Client: A phenylalanine sits among acidic residues at this site on the target, a ribosomally synthesized peptide with a nif11-like leader from Alphaproteobacteria. What suits such a surface when the binder is a nanobody?

The target sequence is: MTDKEAINLLEKQIMALVAAGVDMSMDQEFFRVGEYDLALEGVYVAHKKHPGVLDAKEVRSLVDDFGMDTTEFDR

The starting nanobody is: QWQLVESGGGLVQAGGSLRLSCTASGFLVEVALMGWYRQTAGNEREWVAFILPSGTTLYADSVKGRFTISRDNAKNTVYLQMNSLKPEDTAVYYCAARAKGRRPMSWGQGTPVTVSS

Here is the predicted structure of the unmutated complex.
């Protein structure tokens, strides 16, 4: 996945969570200032807390593209 | 073990100012995501401000222009300068910290702030 494609998917996932009523205001600020890895951590936590909002394969694709270690977040 | 100790809360009249302090031990504040949350009775904690390792500061819309987060690395301390306080700022304020890539926030015990009209 290109960097542009990964950033676009991350934004799409943030907006899908917002549309579902999840408070992503802090993560939107991380995204706005270019802290994409921090924004992805927020998306991952929200994905686990609110199943059915995001496509799990697309979340996994971002996690893999960013090289995010999910061990601490899966506990 | 990461520990955070808040101080500086109290009773203040609307329009007044307070400065909250958060002294950390077990880690250096300059390498962590440091921030402030607040909580009113019956509600979840809401974020107020963050300072990133880079020094970038972020604020919730409700406090922009009134609150300033800052960091003193030599004292291992983070501050929240709260100006132009309103009764709706009444809450328990919590210092919070985490490392990038680690999930659990470390929390202080909280410092109550009451803003009277």
């Amino acid at each position: 996945m290109t960097d542009k494609e990964a950033i676009n998917l991350l934004e799409k996932q943030i907006m899908a969570l917002v549309a579902a009523g999840v408070d992503m205001s802090m993560d939107q600020e991380f995204f706005r200032v270019g802290e994409y890895d921090l924004a992805l951590e927020g998306v991952y936590v929200a994905h686990k807390k609110h199943p059915g909002v995001l496509d799990a394969k697309e979340v996994r694709s971002l996690v893999d593209d960013f090289g995010m270690d999910t061990t601490e977040f899966d506990r | 073990q990461w520990q955070l100790v808040e101080s500086g809360g109290g009773l203040v009249q609307a329009g007044g100012s307070l400065r909250l302090s958060c002294t950390a031990s077990g880690f250096l504040v300059e390498v962590a995501l440091m921030g402030w949350y607040r909580q009113t009775a019956g509600n979840e904690r809401e974020w107020v401000a963050f300072i990133l390792p880079s020094g970038t500061t972020l604020y919730a819309d409700s406090v922009k222009g009134r609150f300033t987060i800052s960091r003193d690395n030599a004292k291992n301390t983070v501050y929240l300068q709260m100006n132009s306080l309103k009764p709706e700022d009444t809450a328990v304020y919590y210092c919070a910290a985490r490392a990038k890539g680690r999930r659990p926030m470390s929390w202080g015990q909280g410092t109550p702030v009451t803003v009277s009209s």

Consultant: That residue is the target's Phe30, on a helix, and the binder's Leu33 and Leu58 rest against it. Binder Trp47 and Phe50 cover target Met26, while CDR3 directs basic side chains toward target Glu35, Asp37, Glu41 and Glu72. Numbering runs sequentially along each chain and follows no antibody scheme. Every structure and outcome here is computed, with nothing measured in a laboratory.

Client: What does Ala99 to Arg do in CDR3?

Consultant: The modelled interface deteriorates sharply. Ala99 has no consistent contact with the target, and with arginine there is no reliable placement of the binder to examine. A long side chain may disturb the shape of the loop, but the contacts cannot show that. Alanine stays.

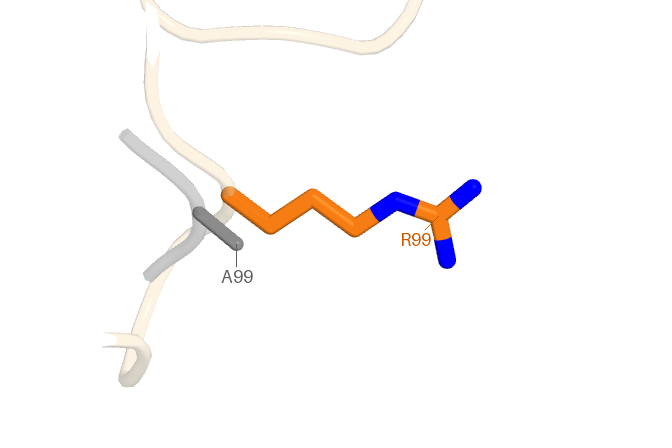
Ala99 to Arg, with the old side chain gray and the new one orange; target residues, blue in close-ups, are too distant to be drawn here. In every panel, a dashed line is a polar contact in that particular model; the description keeps to bonds found in a majority of the models.

Client: And Pro104 to Glu, further along that loop?

Consultant: It ranks about level with the starting design. Pro104 only grazes target Glu72, and the glutamate finds no lasting partner. Binder Arg103 gains a hydrogen bond to the backbone of target Arg75, without evident benefit, and the replacement is not kept.

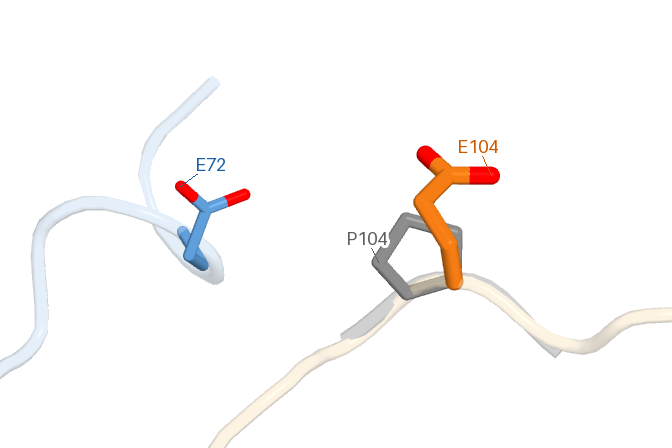
Pro104 to Glu, shown with target Glu72.

Client: What about its neighbour, Arg103 to Pro?

Consultant: The predicted effect is positive, and this becomes the best design so far. Arginine lies against target Val45 and Phe73, whereas proline lies against Glu72 and Phe73. Binder Leu52 also picks up target Leu38. The arginine forms no salt bridge in the starting design, so a compact ring may supply the packing just as well while stiffening the loop.

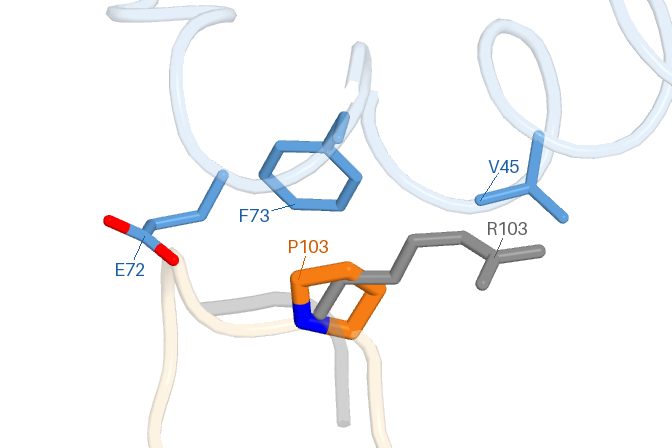
Arg103 to Pro, with target Val45, Glu72 and Phe73.

Client: With that proline in place, how does Gly101 to Leu fare?

Consultant: It ranks far lower and is dropped. The backbone of Gly101 forms a hydrogen bond to target Glu41, and the leucine variant yields no trustworthy arrangement of the complex. Glycine takes little room and allows unusual backbone angles, either of which may be needed to bring the loop so close to the target.

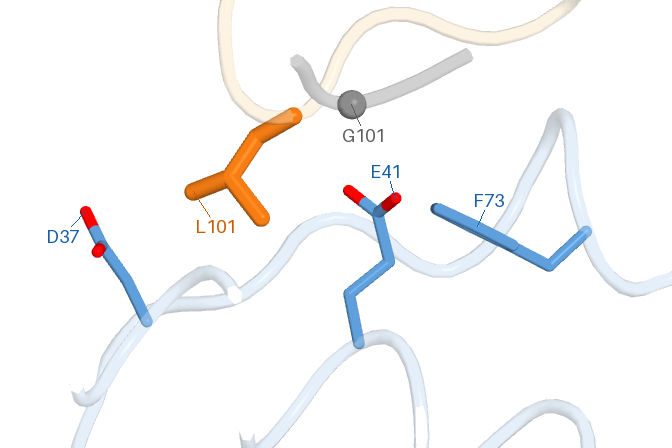
Gly101 to Leu, with target Asp37, Glu41 and Phe73.

Client: What happens with Arg98 to Lys, also in CDR3?

Consultant: The modelled interface deteriorates, so arginine is retained. Both side chains form a salt bridge with target Glu41. With lysine, however, binder Leu33 shifts from target Leu38 to Phe30, binder Leu52 loses Leu38, and binder Leu58 loses target Glu29. Charge alone seems insufficient; arginine's reach and broad, flat tip may position the binder more favorably.

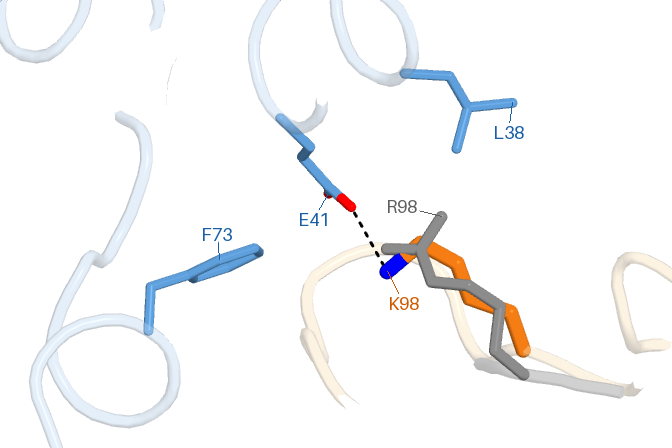
Arg98 to Lys, with target Leu38, Glu41 and Phe73.

Client: And Gly101 to Lys?

Consultant: Its predicted effect is negative, and glycine stays. The backbone hydrogen bond to target Glu41 disappears, and the lysine makes no stable contact despite the acidic surroundings. Elsewhere, binder Glu44 gains a salt bridge with target Lys49, and binder Leu33 and Phe50 meet target Phe30. Against that, binder Lys64 loses its salt bridge with target Glu29, while binder Leu52 and Lys100 lose their packing against target Leu38 and Asp37, respectively. A side chain here appears to force a different fit.

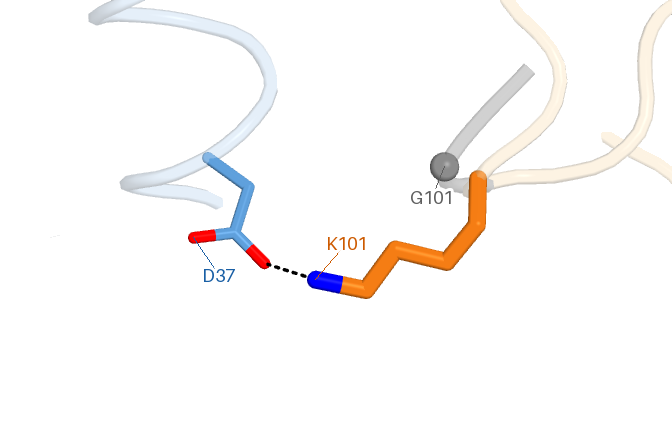
Gly101 to Lys, with target Asp37 and the old binder laid onto the new pose.

Client: Suppose Leu58 to Gln in CDR2 comes together with Gly101 to His.

Consultant: That variant ranks far lower, and neither replacement is carried forward. Beforehand, Leu58 touches target Glu29, Phe30 and Val33, and Gly101 bonds to Glu41; afterwards, the binder has no dependable position. The other results at 101 make histidine a suspect, but a polar glutamine could also suit the hydrophobic patch poorly. Their effects cannot be separated.

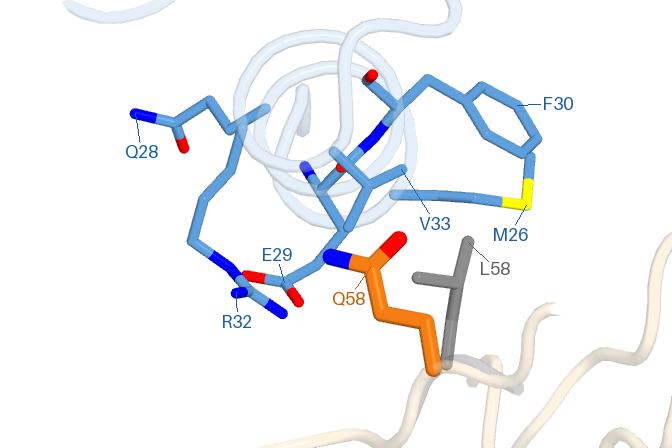
Leu58 to Gln, with the variant laid onto the earlier design's pose near target Met26, Glu29, Phe30 and Val33.

Client: How about Lys100 to Asn in CDR3?

Consultant: The predicted effect is negative. Lys100 lies along target Asp37 and Leu38 and forms a salt bridge with Asp37, whereas the shorter, neutral asparagine holds on to neither. The hydrogen bond from binder Gly101 to target Glu41 also goes, as does the contact of binder Leu52 with Leu38. Lysine probably contributes both its charge and its hydrocarbon stem, and it remains.

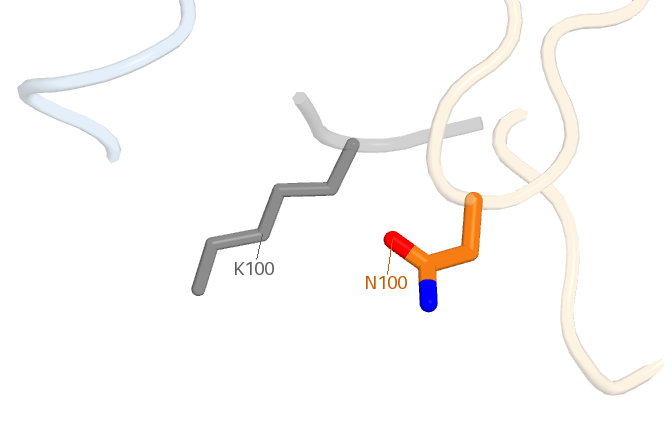
Lys100 to Asn, with the old binder laid onto the new pose and no target residue near enough to draw.

Client: What does Arg98 to Ile give?

Consultant: The modelled interface deteriorates greatly, and Arg98 is kept. Isoleucine cannot form the salt bridge with target Glu41 and finds no other regular contact. Binder Leu52 and Lys100 come away from target Leu38, and binder Pro103 from target Glu72, although binder Leu33 gains target Phe30. Since lysine preserves the bridge and costs less, pairing with Glu41 looks important.

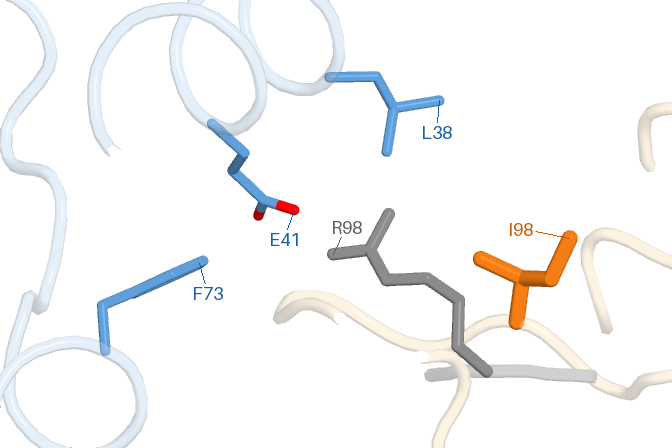
Arg98 to Ile, with target Leu38, Glu41 and Phe73.

Client: Over in CDR1, what about Leu33 to Glu?

Consultant: It ranks much lower and is set aside. Glutamate still touches target Leu38, as leucine does, and binder Leu58 loses target Glu29. So modest a change in contacts hardly explains the drop. A likely cause is the cost of placing a carboxylate against a hydrophobic residue on an already acidic surface.

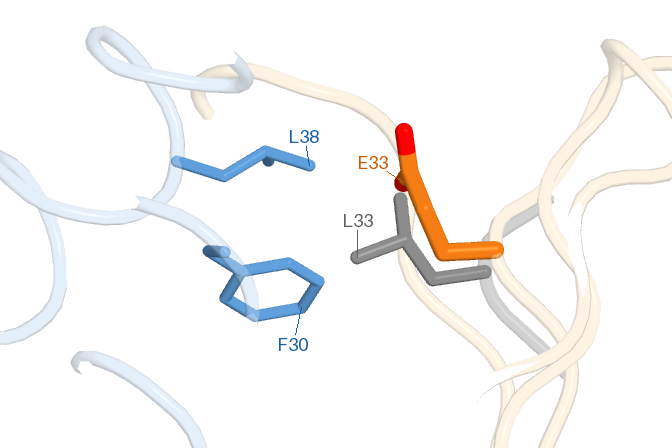
Leu33 to Glu, with target Phe30 and Leu38.

Client: And Leu58 to Ile?

Consultant: The modelled interface improves greatly, making this the best design so far. Isoleucine meets the same target residues as leucine, namely Glu29, Phe30 and Val33, while binder Leu33 regains Phe30. Unchanged partners leave the size of the gain unexplained, though branching closer to the backbone may fit this helix more snugly.

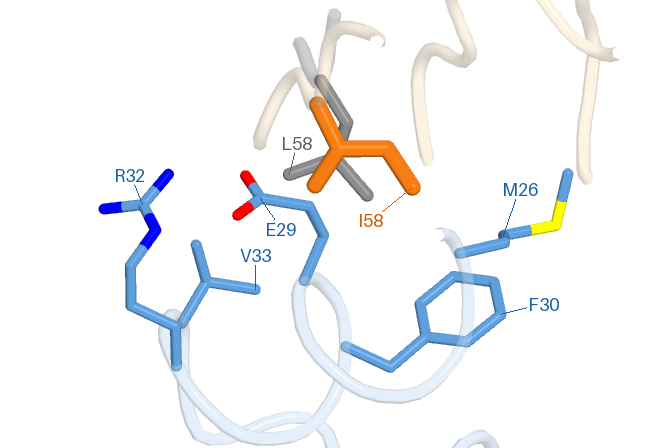
Leu58 to Ile, with target Met26, Glu29, Phe30, Arg32 and Val33.

Client: What comes of combining Leu33 to Ile with Leu52 to Ala in CDR2?

Consultant: The pair ranks higher, and both join the best design so far. Ile33 keeps target Leu38 but gives up Phe30. Ala52 only brushes target Phe30, Glu35 and Leu38, which Leu52 presses against. Binder Thr56 now touches Glu35 and forms a hydrogen bond to it, although binder Asp61 comes near the similarly charged target Glu29. Less bulk at 52 may let CDR2 settle closer, but neither replacement can be credited alone.

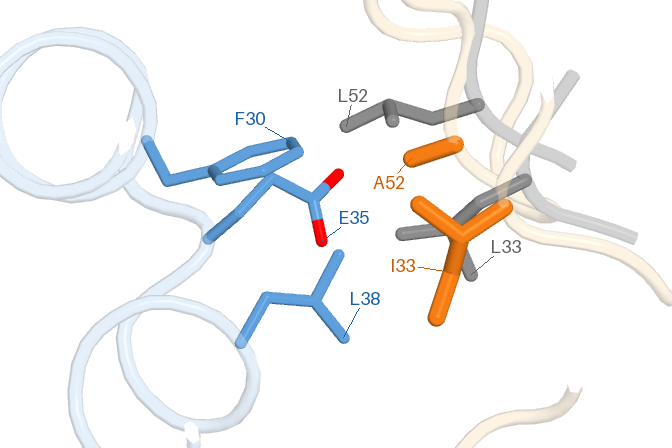
Leu52 to Ala and Leu33 to Ile, with target Phe30, Glu35 and Leu38.

Client: Back in CDR3, how does Arg102 to Ser compare?

Consultant: The predicted effect is neutral, so arginine remains. Although Arg102 forms a salt bridge with target Glu72 in the starting design, by now it merely skims Glu72 and Phe73, and serine does the same. Its charge seems to add little in this arrangement.

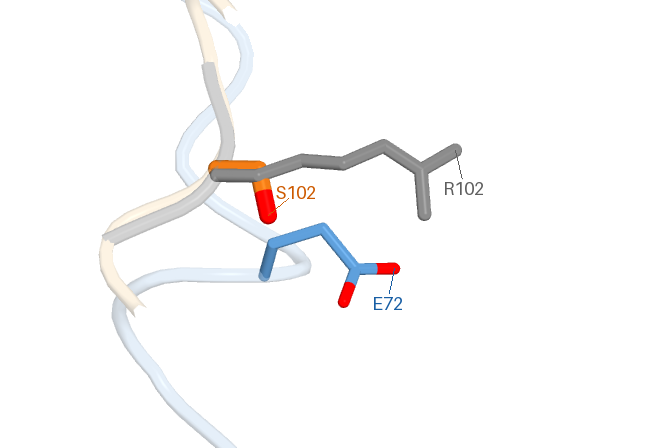
Arg102 to Ser, shown with target Glu72.

Client: What about Thr56 to Ala in CDR2?

Consultant: The ranking is essentially unchanged, and threonine is kept. Alanine still touches target Glu35 but loses the hydrogen bond to it and the contact with target Val33. Binder Asp61 also ceases to sit near target Glu29. Either those changes offset each other or the hydrogen bond is worth little.

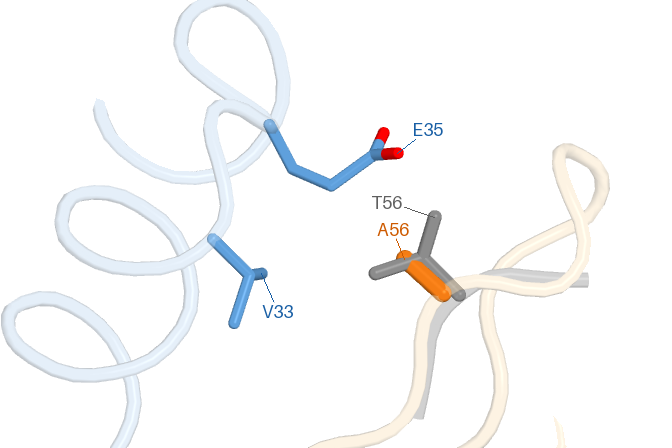
Thr56 to Ala, with target Val33 and Glu35.

Client: And Pro103 to Glu?

Consultant: The predicted effect is strongly negative, and the variant is discarded. Proline's packing against target Glu72 and Phe73 gives way to a faint touch on Val45. Binder Lys100 loses its salt bridge with target Asp37 and its contact with Leu38, and binder Tyr37 leaves target Met26. Repulsion from the target's acidic residues may be displacing the loop.

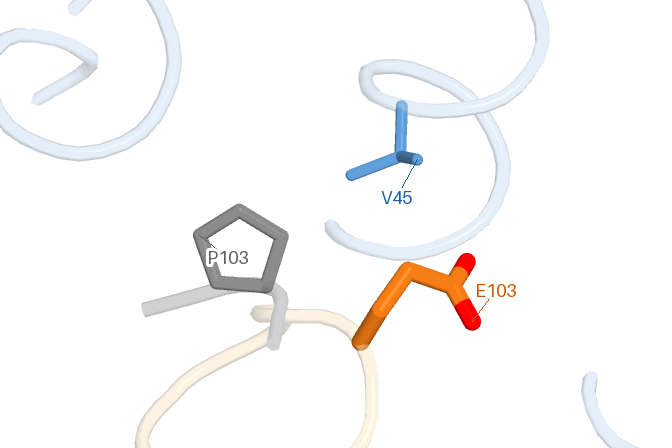
Pro103 to Glu, with target Val45 and the old binder laid onto the new pose.

Client: How does Pro103 to His turn out?

Consultant: It ranks far lower, so proline stays. Histidine rests against target Val45 and Phe73 instead of Glu72 and Phe73, much as the original arginine does. Reaching Phe73 is apparently not enough, which suggests that proline's compact shape or its constraint on the backbone is what counts.

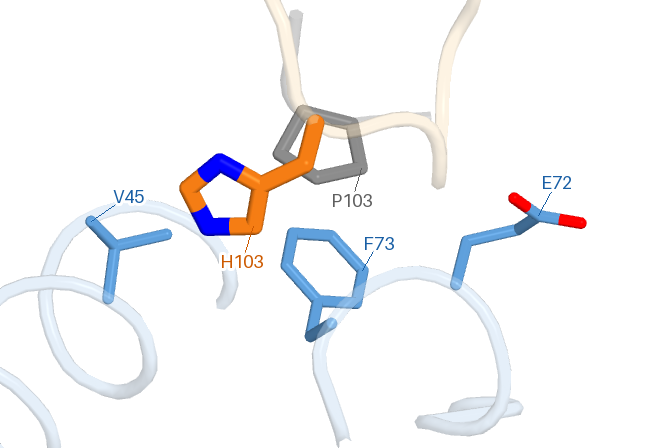
Pro103 to His, with target Val45, Glu72 and Phe73.

Client: Which design is best overall?

Consultant: The one carrying Leu33 to Ile, Leu52 to Ala, Leu58 to Ile and Arg103 to Pro. It ranks far higher than the start, and its interface is predicted with confidence.

Its sequence is: QWQLVESGGGLVQAGGSLRLSCTASGFLVEVAIMGWYRQTAGNEREWVAFIAPSGTTIYADSVKGRFTISRDNAKNTVYLQMNSLKPEDTAVYYCAARAKGRPPMSWGQGTPVTVSS

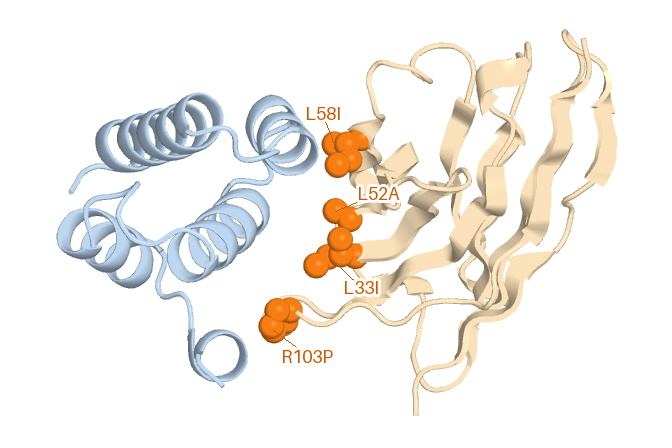
The whole final complex, with the target pale blue, the binder pale orange and the side chains that differ from the start as orange spheres.

Client: So what does this target want from a binder?

Consultant: The predictions favor hydrophobic cover for its nonpolar patch and well-placed positive charges beside it. Binder Ile58 suits target Phe30 and Val33, and an aliphatic residue at binder position 33 suits target Leu38, with Ile33 and the small Ala52 favored as a pair. Binder Tyr37, Trp47 and Phe50 surround target Met26, though no variant tests them.

In CDR3, they favor Arg98 paired with target Glu41, Lys100 paired with target Asp37, Gly101 offering its backbone to Glu41, and Pro103 against target Glu72 and Phe73. Binder positions 56, 102 and 104 each tolerate the replacement tried. The predictions weigh against glutamate at binder positions 33 or 103, histidine at 103, arginine at 99, a bulky side chain at 101, and the loss of the long basic side chains at 98 and 100.